Student: The target is a peptidase domain protein from Paenibacillus, and the binder is a small designed protein.
Target sequence: MKKKIAAGILTLAMVAGMSTSAFAANPKFVYEDESKGGNDTFSKANKFQLSNHVIIDGNASKGDLDYYEFSPSESGSFKFDFTPGNFDLSAGDAVVTLYDEKKNEIRSKKLNSSNTVVFTEDLAESTNYYLKVENKRSKSYDYLIYIDKQN
Starting binder: NPPPEVIKTVRKGAGTLVVYQRRTPTALDYILKMSYLDRSGRIPTAEVVATWELDPNKPIDPEVDAFRRRLALKLAIFFFKRFEREQEAAQ

In silico complex, binder last:
């Protein structure tokens, strides 16, 4: 396992001008871990417990696949909002795919013209799901994925 | 306390994002200021503050400092894109 950086507690405060739905609660951060052979297959997926408000902090290397495996703490409708940390991406430079526990595709979307991937899916508690981030460009990029229970 | 320092400015379409850093002995703040020039000529704004508590008795680890800056900039772009979506929907 690679050593993880202990960055301490991050506090986010909306001072003005944004709706409270932008972060209804202080989210739990999940950091991508590429130690011991990376996370580029289903079997190497980075595992986490999906609480109601999660931010995944990741980096997509050149030609890379980032897999995450998770199980929701509560059943409900979850909004996935993938946002790259760069503005120089083109539509299609990222593909985000959600899989069920049998590794069947539930949803796949490409980066849109606003440089995000956004979708909402009903998920069941205590059921495994996978999320794949595919970098389709020759350069790496950073990203955040906000996973937010709507109900 | 030193004044906040601008560390990044982004202009994209009708929107502007300015990211400030403020460091005191006990806090590292990233101040994410956003504005949008709407079709009526008004300039709605938003502000988010991301804060890490610092221990003034410990040396700053450069690797941790770089990690915090990187995450703060990702958060800035994330909130900026959400702010723009809200403003565009309100037009």
């Amino acid at each position: 396992m690679k050593k993880k950086i202990a960055a301490g507690i991050l506090t986010l405060a909306m001072v003005a001008g944004m709706s409270t739905s932008a972060f209804a609660a202080n989210p739990k951060f999940v950091y991508e871990d590429e130690s011991k052979g990376g996370n580029d297959t289903f079997s190497k997926a980075n595992k986490f417990q999906l609480s109601n408000h999660v931010i995944i902090d990741g980096n997509a290397s050149k030609g890379d696949l980032d897999y995450y495996e998770f199980s929701p703490s509560e059943s409900g409708s979850f909004k996935f909002d993938f946002t790259p940390g760069n503005f120089d991406l083109s539509a299609g430079d990222a593909v985000v795919t959600l899989y069920d526990e049998k590794k069947n595709e539930i949803r796949s979307k490409k980066l849109n013209s606003s440089n995000t991937v956004v979708f909402t899916e009903d998920l069941a508690e205590s059921t495994n799901y996978y999320l794949k981030v595919e970098n389709k460009r020759s350069k790496s990029y950073d990203y955040l994925i906000y996973i937010d229970k709507q109900n | 306390n030193p004044p906040p320092e601008v560390i990044k400015t982004v202009r994209k379409g009708a929107g502007t994002l300015v990211v400030y850093q403020r460091r005191t002995p006990t806090a590292l703040d990233y101040i994410l200021k956003m504005s949008y020039l709407d079709r009526s000529g008004r300039i709605p704004t938003a502000e988010v503050v991301a804060t890490w508590e610092l221990d003034p008795n410990k040396p700053i680890d450069p690797e941790v400092d770089a990690f915090r800056r990187r995450l703060a900039l990702k958060l800035a772009i994330f909130f900026f894109k959400r702010f723009e979506r809200e403003q565009e929907a309100a037009q």
Both the structures and the binding outcomes discussed here come from computation; none of them is a laboratory measurement. The first round is Lys74 to Tyr. What does Lys74 do before the change?

Tutor: It sits on the binder's first helix, forms a salt bridge with the target's Asp57, and lies against Asp142 and Leu144. With Tyr there, the design ranks lower in silico, so the starting binder remains the working design. Tyr74 hydrogen-bonds to Asp142 and touches Gly85, Asp142 and Leu144, but the pairing with Asp57 is gone. A plausible reading is that a broad aromatic ring suits this acidic patch poorly, even with a new hydrogen bond.

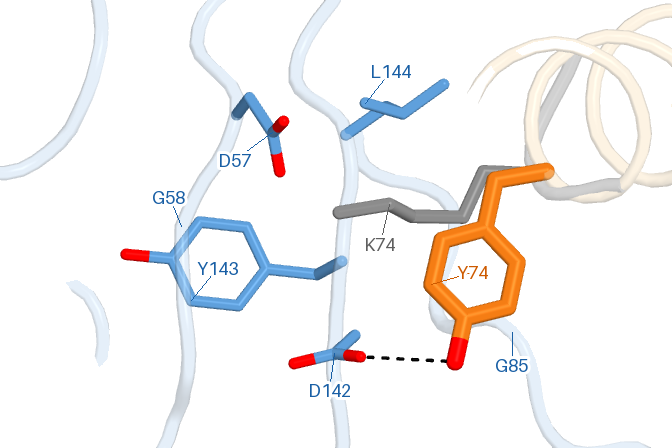
Lys74 to Tyr, with the old side chain in gray, the new one in orange and target residues including Asp57, Asp142 and Leu144 in blue. Each close-up shows one of several predicted models, with close polar atoms joined by dashes; only those that persist from model to model count as bonds in the text.

Student: The second round makes two replacements in the working design: Trp52 to Phe, on the binder's fourth strand, and Phe78 to Leu, on the helix. What do the old residues touch?

Tutor: Trp52's side chain hydrogen-bonds to the backbone of the target's Ala7, and its rings cover Gly8 and Leu10. Phe78 lies against Asp81, Thr83, Leu144 and Tyr146. Together, the replacements make the design much less likely to bind, by the model, and neither is kept. Phe52 keeps only Leu10, while Leu78 touches Phe23 and Thr83. Nearby, Glu47 loses its backbone hydrogen bonds with Val15 and Ala16. Phe cannot make Trp's side-chain hydrogen bond, which may contribute, but the pair doesn't show which replacement does the harm.

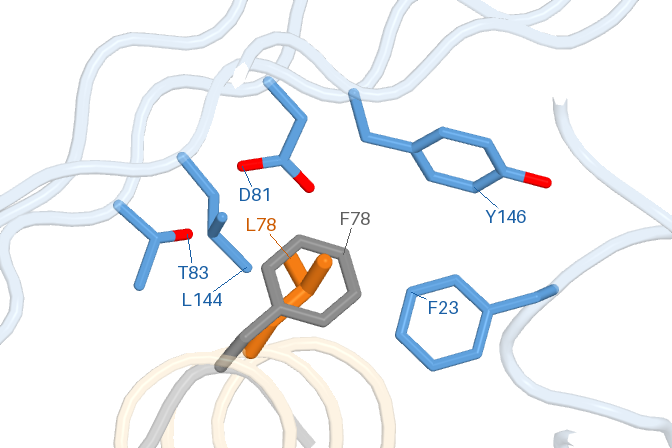
Phe78 to Leu, drawn with the target's Phe23, Asp81, Thr83, Leu144 and Tyr146.

Student: Next come Arg70 to Lys and Phe80 to Pro, both on the helix. Arg70 has a salt bridge with the target's Asp142, and Phe80 rests on Phe87. Does the pair help?

Tutor: No, predicted affinity falls sharply, and the working design stays as it is. The model settles on no reliable placement for the variant, so there are no new contacts to read. Proline generally disrupts the middle of a helix, which is a likely contributor. Lys keeps the positive charge of Arg, but its own effect can't be separated here.

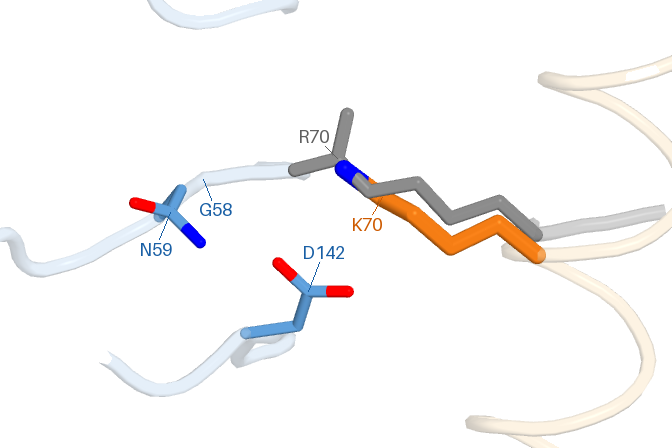
Arg70 to Lys, with the variant laid onto the earlier design's pose, near the target's Gly58, Asn59 and Asp142.

Student: The fourth round returns to Lys74, still the residue bridging to Asp57 and touching Asp142 and Leu144. This time the replacement is Asn. Is a shorter, uncharged side chain any use there?

Tutor: By the model, yes: the Asn variant outperforms the working design and takes its place. Asn74 hydrogen-bonds to Asp142 and rests on Leu144. It gives up the salt bridge with Asp57, but the binder's Arg70 now forms one with that residue. Tyr74 also lost Lys74's charge and also bonded to Asp142, so those features alone don't separate the two outcomes. Asn's smaller, polar side chain may simply fit this patch better.

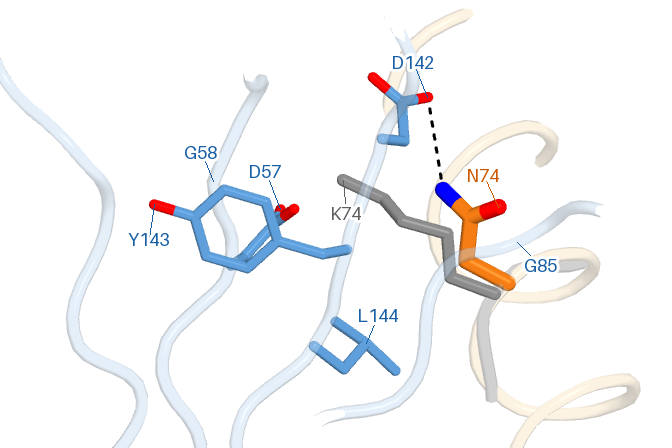
Lys74 to Asn, drawn with the target's Asp57, Gly85, Asp142 and Leu144.

Student: With Asn74 carried forward, the next round is Leu71 to Arg. Where is Leu71?

Tutor: It is on the same helix, touching the target's Leu10, Phe29 and Asp57. The Arg variant ranks lower, so Leu71 stays. Arg71 does gain a salt bridge with Asp57 and rests on Tyr31, but contact with Leu10 and Phe29 disappears. Arg70 also loses its bridge to Asp57, and Trp52 loses its hydrogen bond to Ala7's backbone. The likely reason is that a charged side chain is a poor substitute for a greasy one beside Leu10 and Phe29.

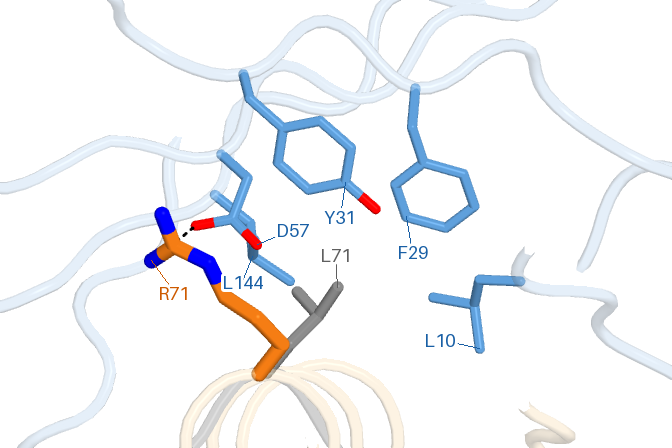
Leu71 to Arg, drawn with the target's Leu10, Phe29, Tyr31, Asp57 and Leu144.

Student: The sixth round trims two aromatic residues on the helix: Phe67 to Leu and Phe78 to Leu. Phe67 covers the target's Ile5, Ala7 and Tyr31; Phe78 covers Asp81, Thr83, Leu144 and Tyr146. How does the pair fare?

Tutor: It ranks higher in silico, and both replacements join Asn74 in the working design. Leu67 keeps Ile5, and Leu78 keeps Leu144 and Tyr146. Lys81 gains a side-chain hydrogen bond to the backbone of Ser114, although Arg70's bridge to Asp57 is lost again. The contact list gets shorter at both positions, so it doesn't explain the gain. Nor can the credit be divided between them. The round does show that Leu78 is compatible with a better prediction in this setting, despite the poor result when it accompanied Phe52.

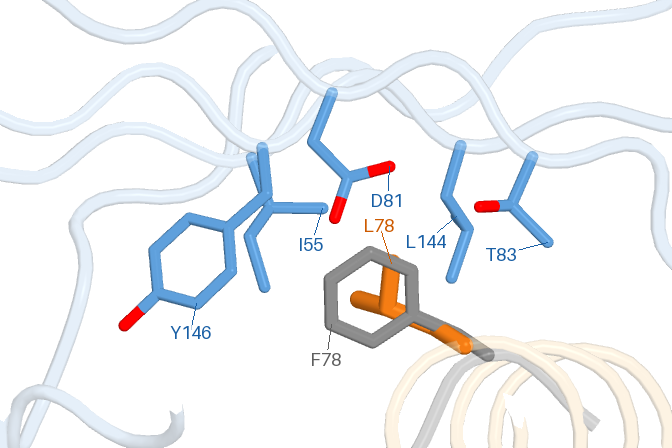
Phe78 to Leu, drawn with the target's Ile55, Asp81, Thr83, Leu144 and Tyr146.

Student: Now Glu47 to Ile and Leu71 to Met are tried together. What is at stake?

Tutor: Glu47, on the fourth strand, makes backbone hydrogen bonds with the target's Val15 and Ala16 and rests on Val15. Leu71 now touches Phe29. The double variant is far less likely to bind, by the model, and is dropped. No dependable arrangement emerges, so the contacts offer no explanation. Ile and Met are both greasy, and nothing here tells us which one matters.

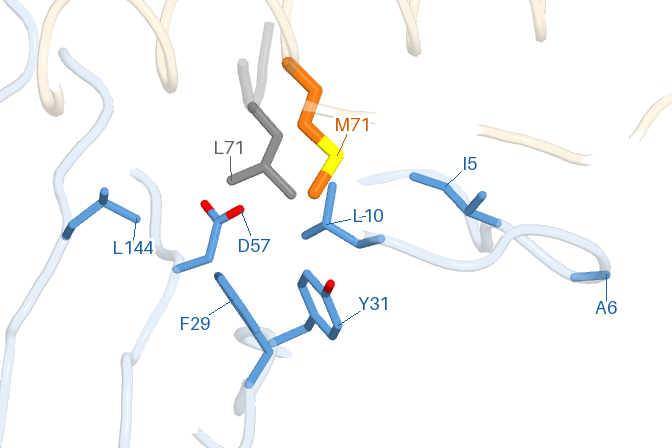
Leu71 to Met, drawn with target residues including Leu10, Phe29, Tyr31 and Asp57.

Student: Ile77 to Phe is a single replacement on the helix, where Ile77 rests against the target's Gly85. Does a larger greasy side chain gain anything?

Tutor: It underperforms badly in silico, and Ile77 is retained. The variant has no trustworthy bound pose, so its new contacts are unknown. Since both residues are greasy, the extra bulk of the aromatic ring is the more likely problem, though that remains an inference.

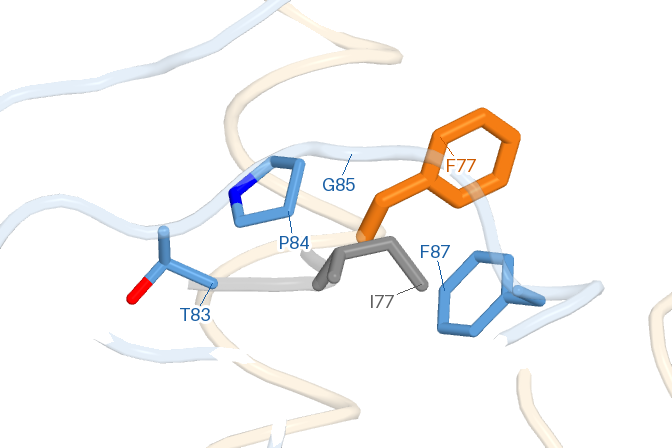
Ile77 to Phe, drawn with the target's Thr83, Pro84, Gly85 and Phe87.

Student: What about Arg68 to Ile? Arg68 is near the start of the binding face of the helix.

Tutor: Its side chain hydrogen-bonds to the backbone of the target's Ala7 and also lies against that residue. With Ile, predicted affinity drops by a large margin, and the working design is unchanged. The model can't place the variant reliably. Ile's side chain has no group that can form the lost hydrogen bond, which probably accounts for at least part of the fall.

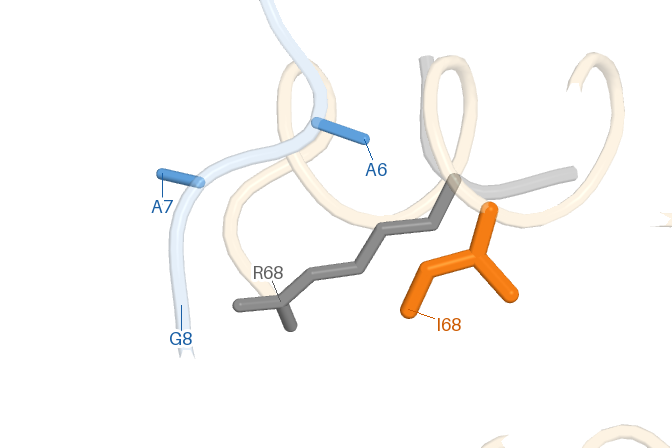
Arg68 to Ile, with the variant laid onto the earlier design's pose, near the target's Ala6, Ala7 and Gly8.

Student: The next replacement looks gentle: Leu78 to Ile, at the position touching the target's Leu144 and Tyr146. The two side chains have the same atoms in a different arrangement. Does the model treat them alike?

Tutor: Not at all; the Ile variant ranks far lower, and Leu78 stays. There is no convincing pose to compare. Size and greasiness are nearly the same, so neither explains the result. The different branching could matter, but the contacts can't confirm it.

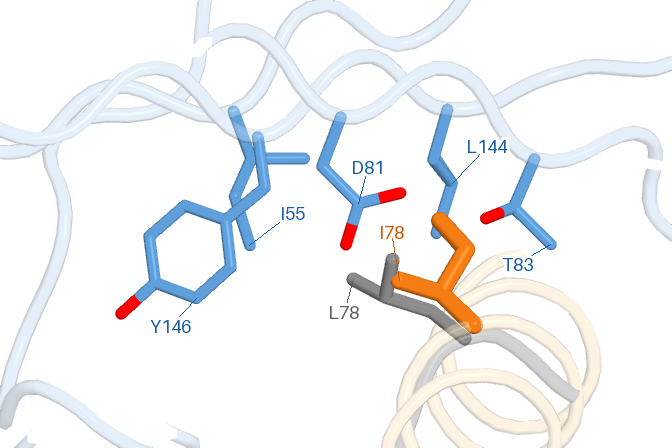
Leu78 to Ile, with the variant laid onto the earlier design's pose, near the target's Asp81, Thr83, Leu144 and Tyr146.

Student: Arg82 to Tyr follows. What does Arg82 hold on to?

Tutor: Quite a lot. It forms salt bridges with the target's Asp81 and Asp148, hydrogen-bonds to the backbone of Ser21 and Ala22, and rests on Ala22 and Tyr146, although it also sits near the like-charged Lys79. Replacing it with Tyr makes binding less likely, by the model, so Arg82 is kept. Tyr82 retains a hydrogen bond to Asp81 and contact with Tyr146, but both salt bridges vanish. Losing a positive charge between two acidic residues is the likely cost.

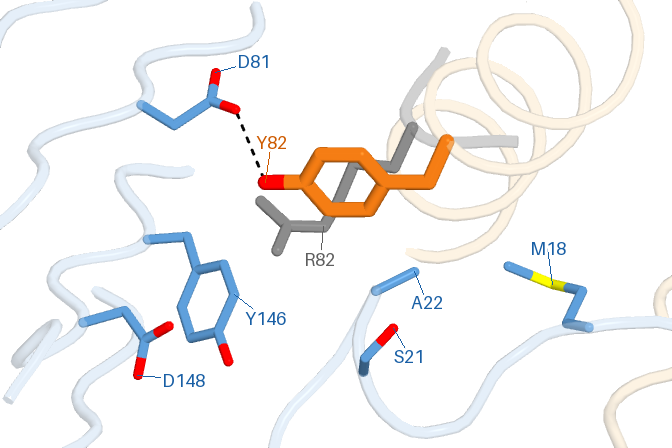
Arg82 to Tyr, drawn with the target's Ser21, Ala22, Asp81, Tyr146 and Asp148.

Student: Then Lys12 to Val, on the binder's first strand, is paired with Phe79 to Pro on the helix. Do both old residues reach the target?

Tutor: Only Phe79 does so steadily, covering the target's Leu12, Met18 and Phe23; Lys12 has no lasting contact in the working design. The pair underperforms severely in silico, and neither replacement is adopted. The model gives no firm pose. Proline's tendency to break helices, together with the loss of a large aromatic side chain, makes Pro79 the likelier culprit, but Val12 isn't tested alone.

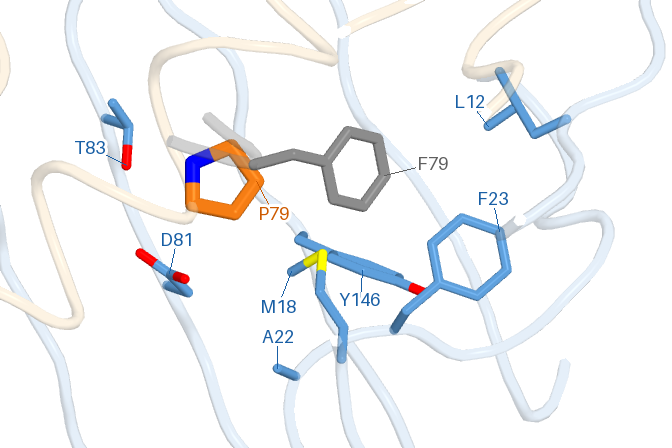
Phe79 to Pro, with the variant laid onto the earlier design's pose, near the target's Leu12, Met18, Phe23 and Tyr146.

Student: Back to Leu78, with its contacts to Leu144 and Tyr146. Now it becomes Ala. How does shortening it compare?

Tutor: The Ala variant ranks lower, so Leu78 survives again, though the drop is smaller than with Ile. Ala78 touches Thr83 and Tyr146 but no longer Leu144, and Lys81 loses its hydrogen bond to Ser114's backbone. Less greasy surface may explain this decline. It can't explain the Ile result, because Ile is as large as Leu.

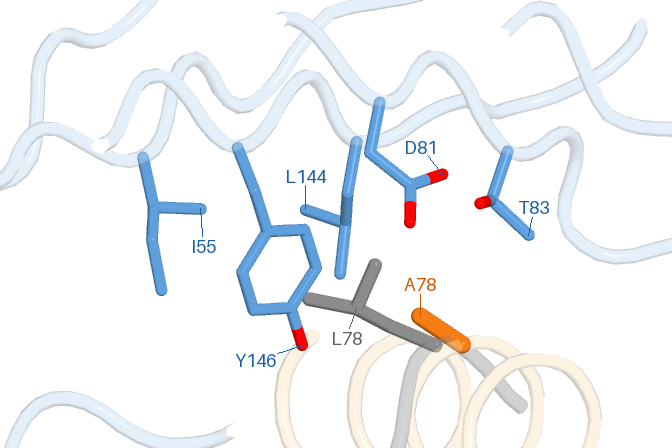
Leu78 to Ala, drawn with the target's Ile55, Asp81, Thr83, Leu144 and Tyr146.

Student: Leu71 also returns, this time as Gln. It still rests on Phe29 beforehand. Can an uncharged polar side chain work there?

Tutor: Predicted affinity falls steeply, and Leu71 remains. The binder is modelled in a different pose, in which Gln71 has no steady contact with the target. As with Arg71, a polar side chain seems a poor match for the greasy surface around Phe29.

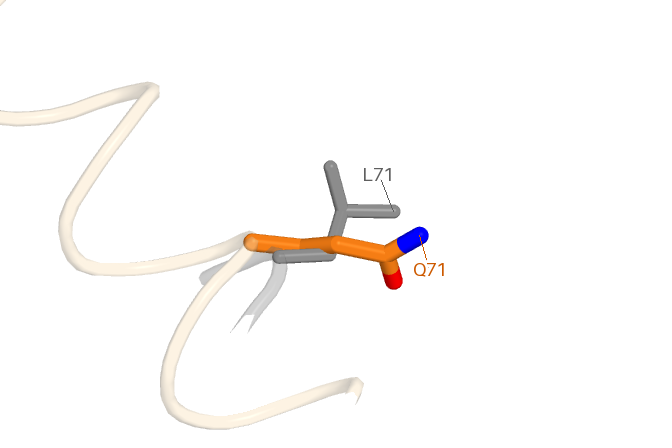
Leu71 to Gln, with the old binder laid onto the new pose; no target residue is close enough to be drawn.

Student: Arg70 to Lys comes up again, now with Glu86 to Gln farther along the helix. What are the starting contacts?

Tutor: Arg70 bridges to the target's Asp142. Glu86 hydrogen-bonds to both the side chain and the backbone of Ser19 and rests on that residue. The pair ranks far below the working design, which stands. No reliable pose is found. Gln is polar but lacks Glu's negative charge; whether that matters is unclear, since Lys70 arrives alongside it. Lys70 has now appeared in two poor pairs, never alone.

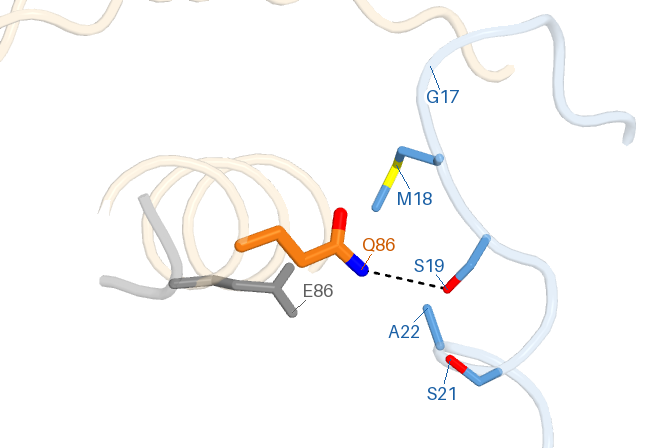
Glu86 to Gln, drawn with the target's Gly17, Met18, Ser19, Ser21 and Ala22.

Student: And Arg82 to Val with Phe83 to Leu? Arg82 still has its salt bridges to Asp81 and Asp148 and its hydrogen bonds to the backbone of Ser21 and Ala22, while Phe83 covers Met18.

Tutor: That double variant is much less likely to bind, by the model, and isn't carried forward. Its placement is too uncertain to interpret. Val can't replace Arg82's charge or hydrogen bonds, a probable part of the loss, but the share due to Leu83 is unknown.

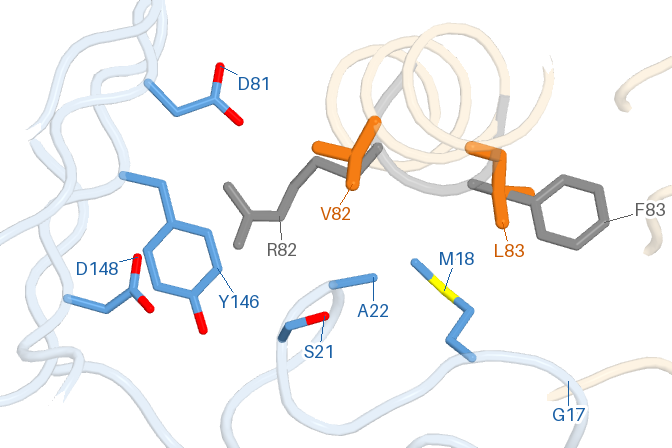
Arg82 to Val and Phe83 to Leu, with the variant laid onto the earlier design's pose, near the target's Met18, Ser21, Asp81, Tyr146 and Asp148.

Student: So which design is best overall?

Tutor: It is the working design with Leu67, Asn74 and Leu78. It ranks far higher than the starting binder in silico, and its interface is predicted with confidence.
Final binder: NPPPEVIKTVRKGAGTLVVYQRRTPTALDYILKMSYLDRSGRIPTAEVVATWELDPNKPIDPEVDALRRRLALNLAILFFKRFEREQEAAQ

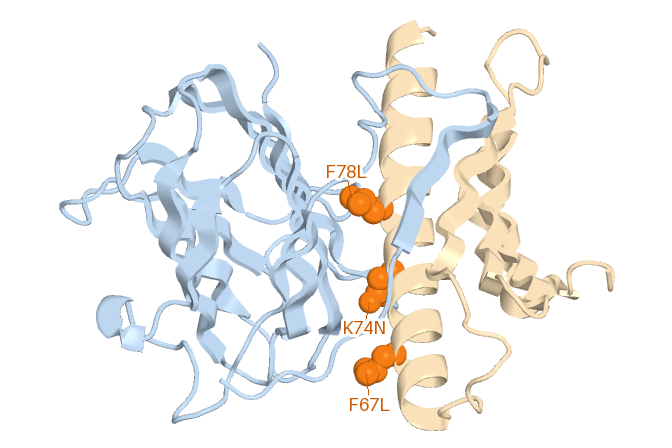
The whole final complex, with the target in pale blue, the binder in pale orange and the side chains that differ from the start as orange spheres.

Student: What does this target want from a binder, then?

Tutor: The predictions favor two cooperating surfaces. On the fourth strand, Glu47, Val49 and Thr51 make backbone hydrogen bonds with the target's strand from Thr11 to Ala16, so that edge-to-edge pairing is worth preserving. Trp52 covers Gly8 and Leu10 beside it; its replacement by Phe was tested only in a poor pair.

On the helix, the greasy positions need side chains of suitable shape. Leu71 faces Phe29, where Arg and Gln both do worse. Ile77 sits against Gly85, where Phe is disfavored. At position 78, Leu is favored over Ala and especially over Ile, while its advantage over Phe was seen only together with Leu67. Phe79 fills the area around Leu12, Met18 and Phe23.

The polar positions need particular partners. Arg68 reaches Ala7's backbone, and Ile is a poor substitute. Arg82 answers Asp81 and Asp148, and Tyr doesn't make up for it. Arg70 and Glu86 pair with Asp142 and Ser19, but their replacements were never isolated. Position 74 favors small, polar Asn over both Lys and Tyr.

What to avoid, on these predictions, is polarity at Leu71, extra bulk at Ile77 and the loss of Arg68 or Arg82. Proline within the helix also looks risky, though it was tried only in pairs. Finally, more contacts don't guarantee a better prediction: Leu67 and Leu78 together rank higher while touching less.